User: Glu48 is an acid on a helix of the target, a HicB-like antitoxin domain-containing protein from Candidatus Gottesmanbacteria. Yet in the starting nanobody, two greasy side chains, Phe55 and Ile57, rest against it. What makes a design better at this site? Here are the two chains, each numbered sequentially.

Target sequence: MDTKIPELLYKMIIEEDEDGYFVASVPELPGCHTQGKSLKQVRSRIKEAIHLYLTVHKDYLKDKIKTPGSLVNFFGIEDIKIRYAQT
Starting nanobody: EVQLVESGGGLVQPGGSLRLSCAASGGDSSLSLAGWFRQAPGKEREFVAAINSRFDITAYADSVKGRFTISADNSKNTAYLQMNSLKPEDTAVYYCAKLENLEIVDWGQGTLVTVSS

The predicted pose of the binder on its target:
């Protein structure tokens, strides 16, 4: 066995809210989120949140081990303009 | 070697409340990582709530979010589940679980909650 430890890769989305807190969420794990006062804190906390989530949702862990990379072939975040009528 | 004992189950009307307790004793009795699961008759055991009290992180199933609250008292090695606005579909045997990283390491014997009109 090689000495390399297997790793799982998740995407994280980080936003700063109106109160200056950083909020992180994991799109592949619906409902998995946390917040922190700094990027360093939220990055640490989201790892613990992912661990808790996978502990209680074993099916998601089993599925991720089968395909440890991305769940999608493409990931994008775009601004979409919607026109509306104003009187 | 660790033993988990649930209590607080019972019969309650819809809209009512119950508080479940899970006390750990023996071996490594820490419940800083703990969870609640439930199993209705004829169904598979399902996740309800979990806590990592070291980092103040909680997780809930969508069906109970906003109605149930998990908490822990590490000085008593006890985890709690406050259940509010109970519905008939919440009827199940509720199980406490001791968690470790990526593993459920111990289960309680369960406590029955019945919500009937």
């Amino acid at each position: 066995m090689d000495t390399k430890i297997p790793e799982l890769l998740y995407k994280m989305i980080i936003e700063e809210d109106e109160d200056g807190y950083f909020v992180a969420s994991v799109p592949e794990l619906p409902g998995c989120h946390t917040q922190g006062k700094s990027l360093k804190q939220v990055r640490s906390r989201i790892k613990e949140a992912i661990h808790l989530y996978l502990t209680v949702h074993k099916d998601y862990l089993k599925d991720k081990i089968k395909t440890p990379g991305s769940l999608v072939n493409f990931f994008g975040i775009e601004d979409i303009k919607i026109r509306y009528a104003q009187t | 070697e660790v033993q988990l004992v649930e209590s607080g189950g019972g019969l309650v009307q819809p809209g009512g409340s119950l508080r479940l307790s899970c006390a750990a004793s023996g071996g490594d009795s820490s419940l800083s990582l703990a969870g609640w699961f439930r199993q209705a008759p004829g169904k598979e055991r399902e996740f309800v709530a979990a806590i990592n009290s070291r980092f103040d992180i909680t997780a809930y199933a969508d069906s109970v979010k906003g109605r149930f609250t998990i908490s822990a008292d590490n000085s008593k090695n006890t985890a709690y589940l406050q259940m509010n606005s109970l519905k008939p579909e919440d009827t199940a045997v509720y199980y406490c679980a001791k968690l470790e990283n990526l593993e459920i390491v111990d289960w309680g014997q369960g406590t029955l909650v019945t919500v009937s009109s």

Model: The site is mostly one helical stretch, from Ser44 to Leu61, with His33 and its neighbours alongside. The nanobody's second loop (CDR2) lies over Arg45, Glu48, Ala49 and Leu52. Its third loop (CDR3) reaches Leu54, Thr55, Lys58 and Leu61, while framework residues Phe37 and Phe47 cover Val56. Everything here, structures and effects alike, is what a structure prediction model expects, and real binding may differ. Each mutant is compared with the running best, and replaces it only if predicted to be better.

User: Start with Phe55 in CDR2. What does F55M do?

Model: F55M is predicted to be harmful. Phe55 packs against the target's Glu48, but the model finds no dependable placement for Met55, so its new contacts can't be read. One possible reason is the loss of a flat aromatic ring.

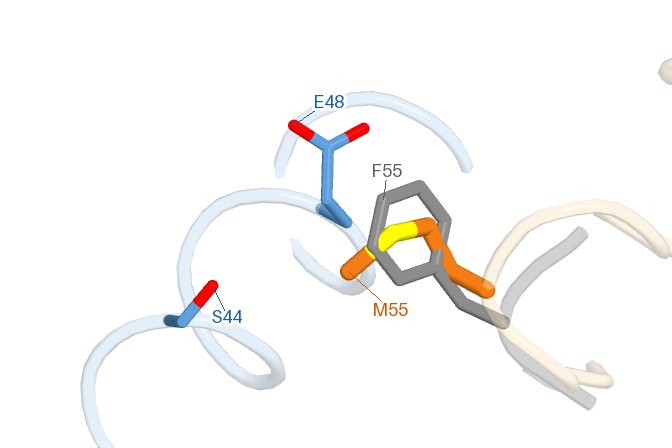
Close-up of F55M near the target's Ser44 and Glu48, with the old side chain gray, the new one orange and the target's residues blue. Here and below, any dashes link polar atoms that lie close in one sampled model; only those that persist from model to model count as bonds in the text.

User: And F55Y + L99H, which pairs that position with one in CDR3?

Model: Together these changes are predicted to be severely damaging. Phe55 sits on Glu48 and Leu99 on Thr55 of the target; neither replacement is placed with confidence. Tyr55 keeps a ring and His99 brings polarity to a greasy spot, but the pair can't show which change matters.

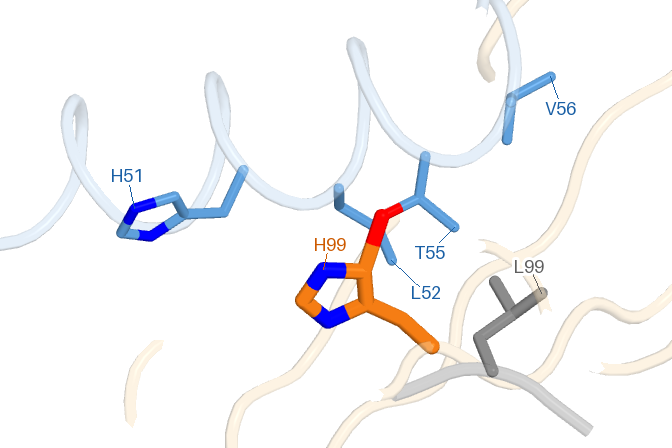
Close-up of L99H, with the target's His51, Leu52, Thr55 and Val56.

User: What about N101S, also in CDR3?

Model: This change is predicted to be harmless, with no real gain, so it isn't carried forward. Asn101 only grazes the target's His51 and Thr55, and Ser101 does the same. Both side chains are small and polar, which probably explains the match.

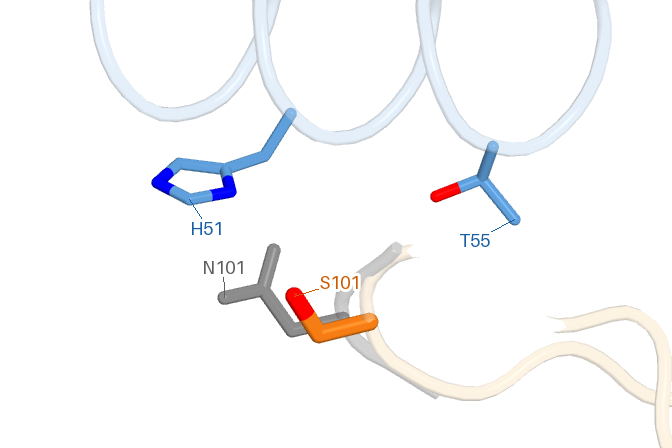
Close-up of N101S beside the target's His51 and Thr55.

User: Take E100K + E103Q, which alters two acids in that loop.

Model: Predicted binding is far weaker. Glu100 lightly touches the target's Thr55, and Glu103 touches Thr55 and Lys58. The mutant has no reliable pose. Removing negative charge near the positive Lys58 may contribute, though the two changes aren't separated.

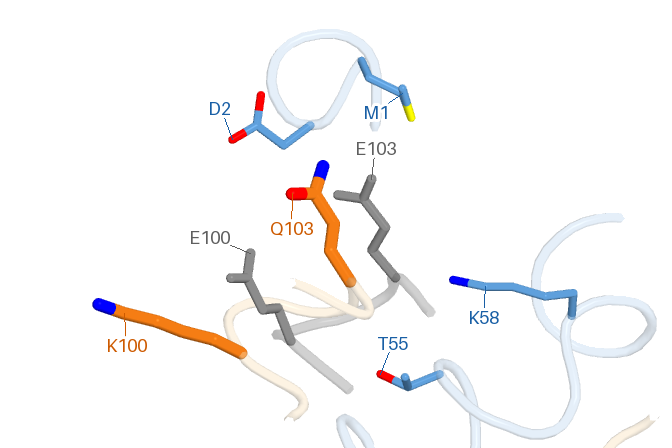
Close-up of E100K and E103Q, with the target's Met1, Asp2, Thr55 and Lys58.

User: Back in CDR2, how does I57M fare?

Model: The modelled interface deteriorates badly. Ile57 nestles against Glu48, Ala49 and Leu52 of the target, whereas Met57 has no trustworthy position. Both are greasy, so polarity isn't the issue; the longer, unbranched shape of methionine may be.

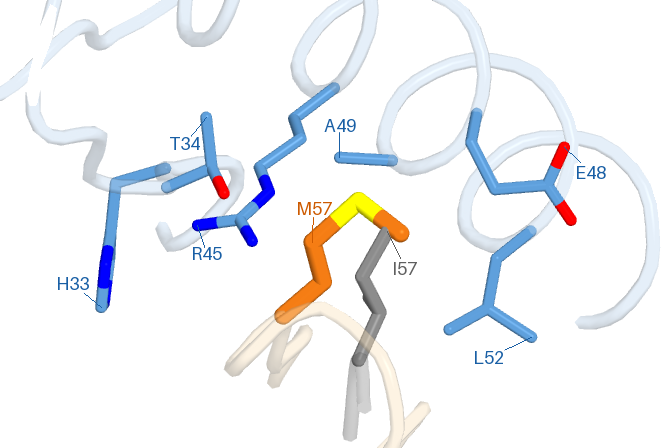
Close-up of I57M, with the target's His33, Thr34, Arg45, Glu48, Ala49 and Leu52.

User: And I104N, at the far end of CDR3?

Model: I104N is predicted to be strongly harmful. Ile104 makes only light contact with the target's Thr55 and Lys58, and the mutant's pose is too uncertain to compare. So slight a contact doesn't explain so large an effect; the swap of a greasy side chain for a polar one may disturb the loop itself.

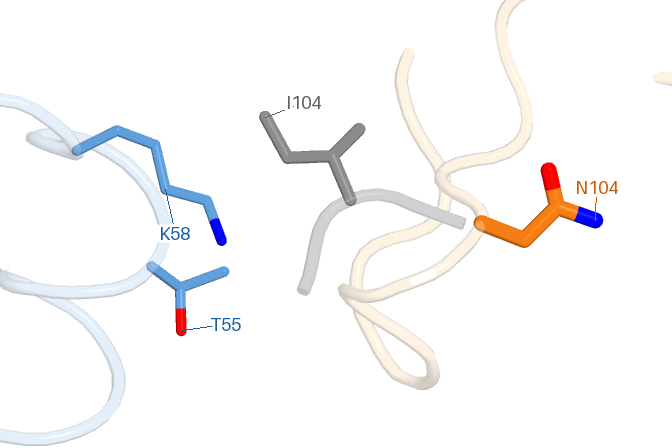
I104N laid onto the earlier design's pose, near the target's Thr55 and Lys58.

User: What does L99K do on its own?

Model: It is predicted to be severely damaging. Leu99 packs against the target's Thr55; Lys99 can't be placed confidently. A likely reason is that lysine puts a charge where the running best has a greasy contact.

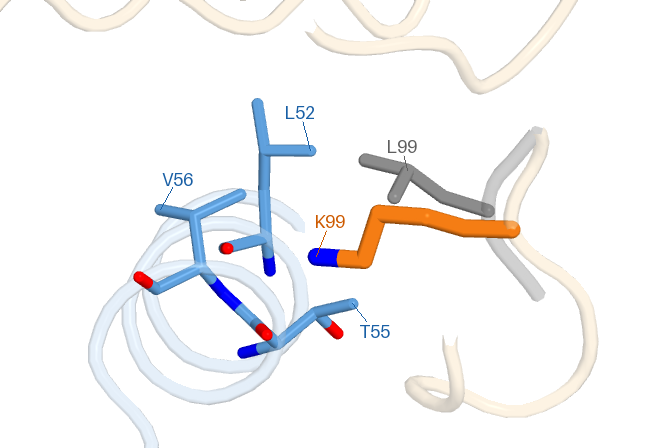
L99K laid onto the earlier design's pose, with the target's Leu52, Thr55 and Val56.

User: Now I57M + I104F, one change in each loop.

Model: Predicted binding is again much weaker. The old contacts are Ile57 on Glu48, Ala49 and Leu52, and Ile104 lightly on Thr55 and Lys58, all in the target; the new ones are unresolved. I57M alone is already strongly harmful, so the pair says little about Phe104.

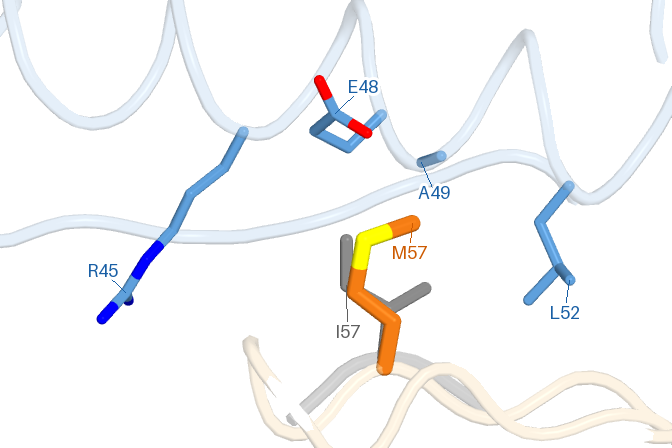
I57M, from the paired mutant, laid onto the earlier design's pose, with the target's Arg45, Glu48, Ala49 and Leu52.

User: And A59L, near the end of CDR2?

Model: A59L is predicted to be helpful and becomes the running best. Ala59 just brushes the target's Leu52, while Leu59 packs against both Leu52 and Tyr53. The larger greasy side chain probably covers more of this greasy patch.

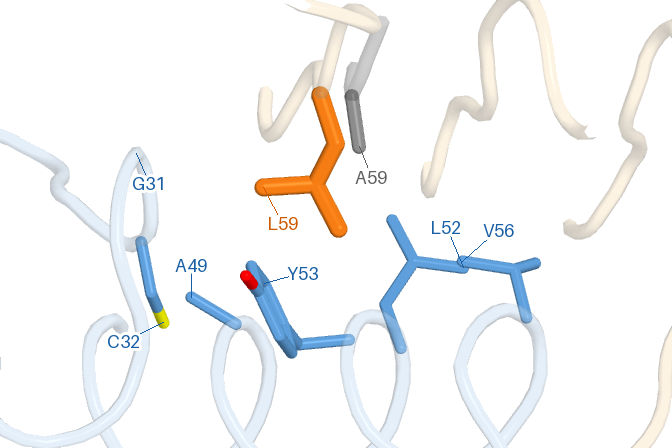
Close-up of A59L, with the target's Gly31, Cys32, Ala49, Leu52, Tyr53 and Val56.

User: With Leu59 in place, what does I57Y do?

Model: It is predicted to be harmful. Ile57 now rests on the target's Arg45, Glu48 and Ala49. Tyr57 gains a hydrogen bond to the backbone of His33 and packs on Ala49 and Leu52, but gives up Arg45 and Glu48. Its bulk may fit poorly here, and the new hydrogen bond doesn't make up for it in the prediction.

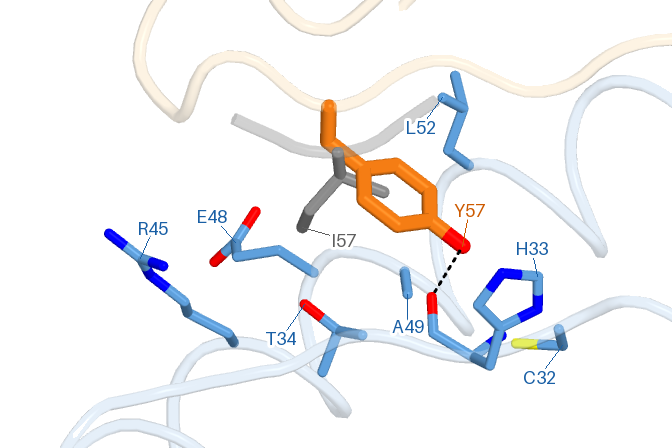
Close-up of I57Y, with the target's Cys32, His33, Thr34, Arg45, Glu48, Ala49 and Leu52.

User: Consider L99H + I104L in CDR3.

Model: The modelled interface deteriorates sharply. Leu99 covers Thr55 and Val56 of the target; His99 covers Leu52 and Thr55 instead. Leu104 packs on Thr55, which Ile104 only skims, while the nanobody's Asn101 loses its packing on His51. The more polar His99 may be to blame, but the pair leaves that open.

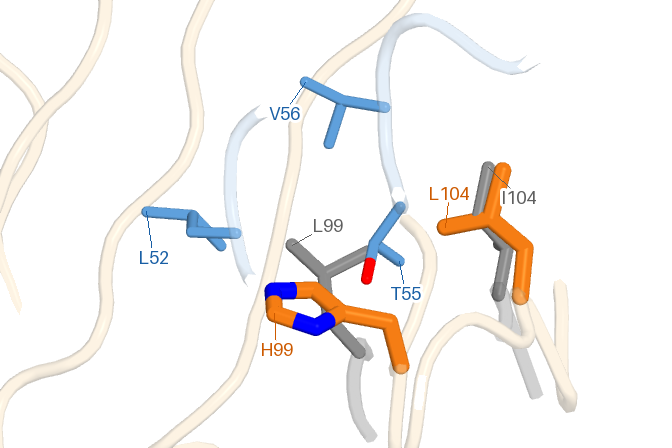
Close-up of L99H and I104L, with the target's Leu52, Thr55 and Val56.

User: What about L59S?

Model: L59S is predicted to be damaging. Leu59's packing on Leu52 and Tyr53 shrinks to a faint touch on Leu52 and His57 of the target, and Asn101 again loses His51. Serine is probably too small and polar to cover the greasy patch.

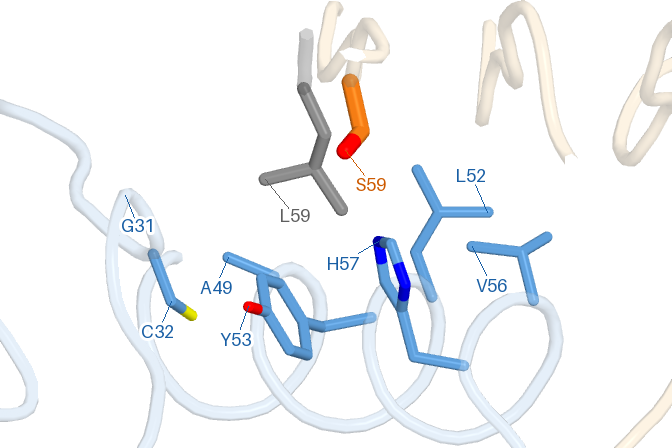
Close-up of L59S, with the target's Gly31, Cys32, Ala49, Leu52, Tyr53, Val56 and His57.

User: And L59M?

Model: This one is predicted to be tolerated, about level with the running best, which stays as it is. Met59 keeps the target's Leu52 and Tyr53 and adds Ala49. Both side chains are large and greasy, so either seems able to fill the spot.

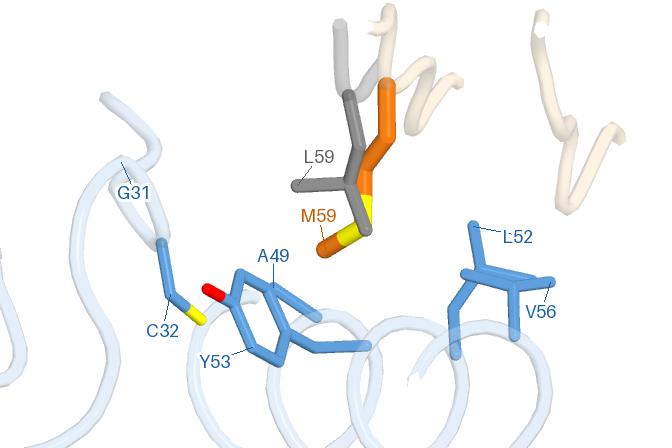
Close-up of L59M, with the target's Gly31, Cys32, Ala49, Leu52, Tyr53 and Val56.

User: At position 57 again, how does I57L do?

Model: It makes little predicted difference and isn't adopted. Leu57 holds the target's Glu48 and Ala49 but not Arg45, and neighbouring Leu59 loses its packing on Leu52. The similar size and greasiness of the two side chains may explain why the change is harmless overall.

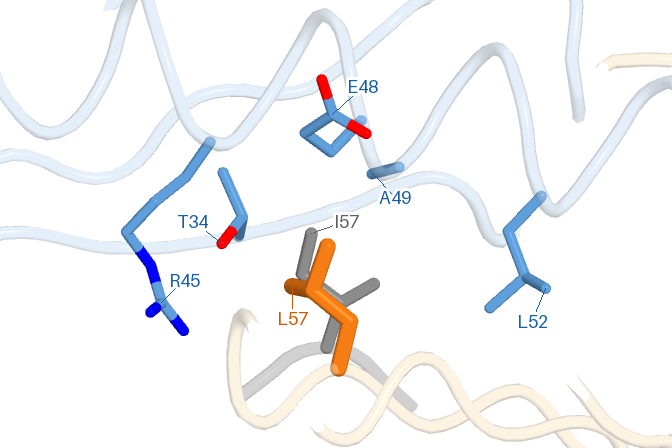
Close-up of I57L, with the target's Thr34, Arg45, Glu48, Ala49 and Leu52.

User: And I57V?

Model: Predicted binding is stronger, so Val57 joins Leu59 in the running best. Val57 packs on the target's Arg45 and Ala49, without Glu48. Around it, the nanobody's Asp56 gains a salt bridge with Arg45 and Asn52 a hydrogen bond to Glu48, though Asn101 loses His51. Perhaps the smaller side chain lets its neighbours make these polar contacts.

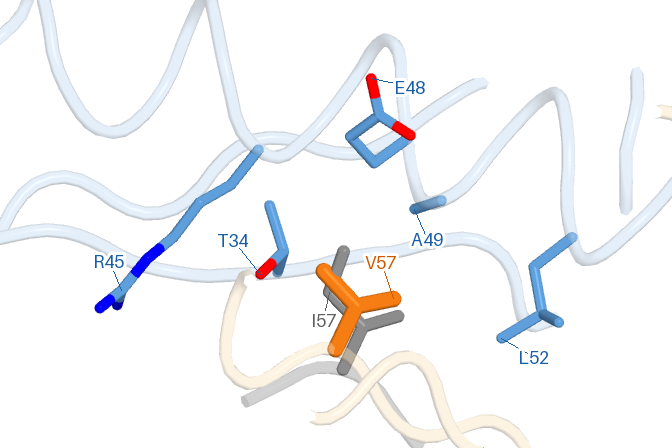
Close-up of I57V, with the target's Thr34, Arg45, Glu48, Ala49 and Leu52.

User: On that background, what does L99Q do?

Model: L99Q is predicted to be severely harmful. Gln99 still packs on the target's Thr55, just as Leu99 does, so the contacts don't account for the drop. A polar side chain in a greasy spot is a plausible cause.

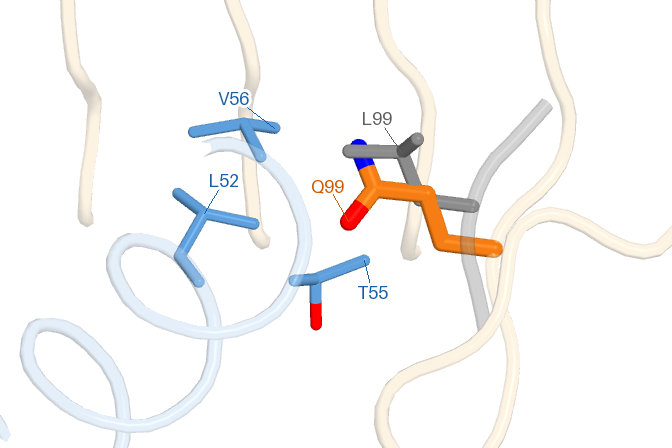
Close-up of L99Q, with the target's Leu52, Thr55 and Val56.

User: Next, L102Y + E103T in CDR3.

Model: The modelled interface improves, and both changes are carried forward. Leu102 packs on His51 and Leu54 of the target, with a backbone hydrogen bond to Thr55. Tyr102 hydrogen-bonds to His51, packs on Leu54 and Leu61, and has backbone hydrogen bonds to Thr55 and Lys58. Thr103 touches Thr55 and Lys58 as lightly as Glu103 does. Asn101 regains His51, while Asn52 loses Glu48. Tyrosine's mix of ring and polar group may suit this spot, but the two changes aren't tested apart.

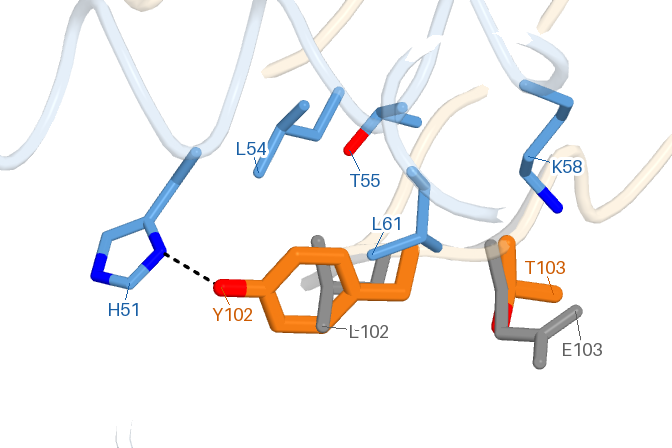
Close-up of L102Y and E103T, with the target's His51, Leu54, Thr55, Lys58 and Leu61.

User: And V57K on top of that?

Model: Predicted binding is far weaker. Val57 packs on the target's Arg45, Glu48 and Ala49; Lys57 has no settled pose. Placing a positive charge beside Arg45 may be part of the problem, even with the acidic Glu48 nearby.

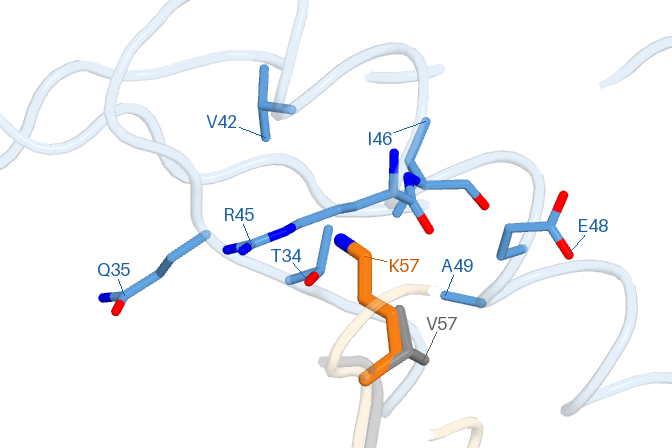
V57K laid onto the earlier design's pose, with the target's Thr34, Gln35, Val42, Arg45, Ile46, Glu48 and Ala49.

User: Which design comes out best, and what does this target want from a binder?

Model: The best is the starting nanobody with A59L, I57V and L102Y + E103T. It is predicted to bind far better than the start, though its modelled interface is only moderately certain.

Best design: EVQLVESGGGLVQPGGSLRLSCAASGGDSSLSLAGWFRQAPGKEREFVAAINSRFDVTLYADSVKGRFTISADNSKNTAYLQMNSLKPEDTAVYYCAKLENYTIVDWGQGTLVTVSS

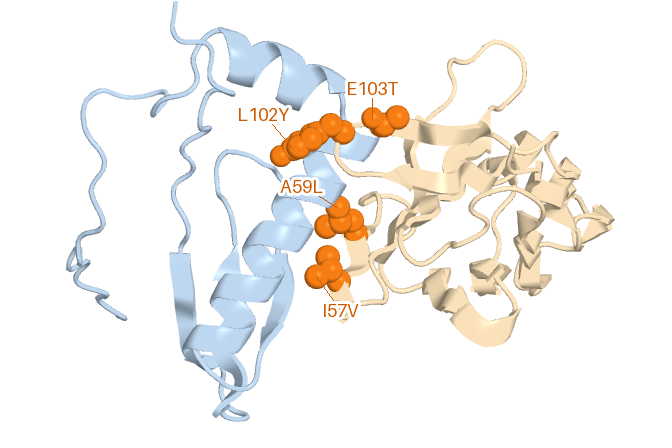
The whole final complex, with the target pale blue, the binder pale orange and the changed side chains as orange spheres.

The predictions favor a greasy core with a few polar contacts around it. In CDR2, position 59 wants a large greasy side chain: leucine and methionine do equally well, alanine and serine worse. Position 57 wants a compact one: valine leads, isoleucine and leucine follow, and methionine, tyrosine and lysine all lose, so greasiness alone isn't enough. Phenylalanine is the best choice seen at 55, though tyrosine is tested only alongside L99H. In the final model, Asp56 also pairs with the target's Arg45.

In CDR3, keep leucine at 99. Lysine and glutamine each fail there, and histidine appears only in failing pairs. Keep isoleucine at 104, where asparagine fails; leucine and phenylalanine are never tested alone. Tyrosine at 102 with threonine at 103 is favored as a pair. Asparagine or serine will do at 101.

Avoid polar or charged side chains at the greasy positions 57, 59 and 99, and be wary of E100K + E103Q, whose separate effects are unknown. Phe37, Phe47 and Ala50 also pack on the target in the final model, but no mutant tests them.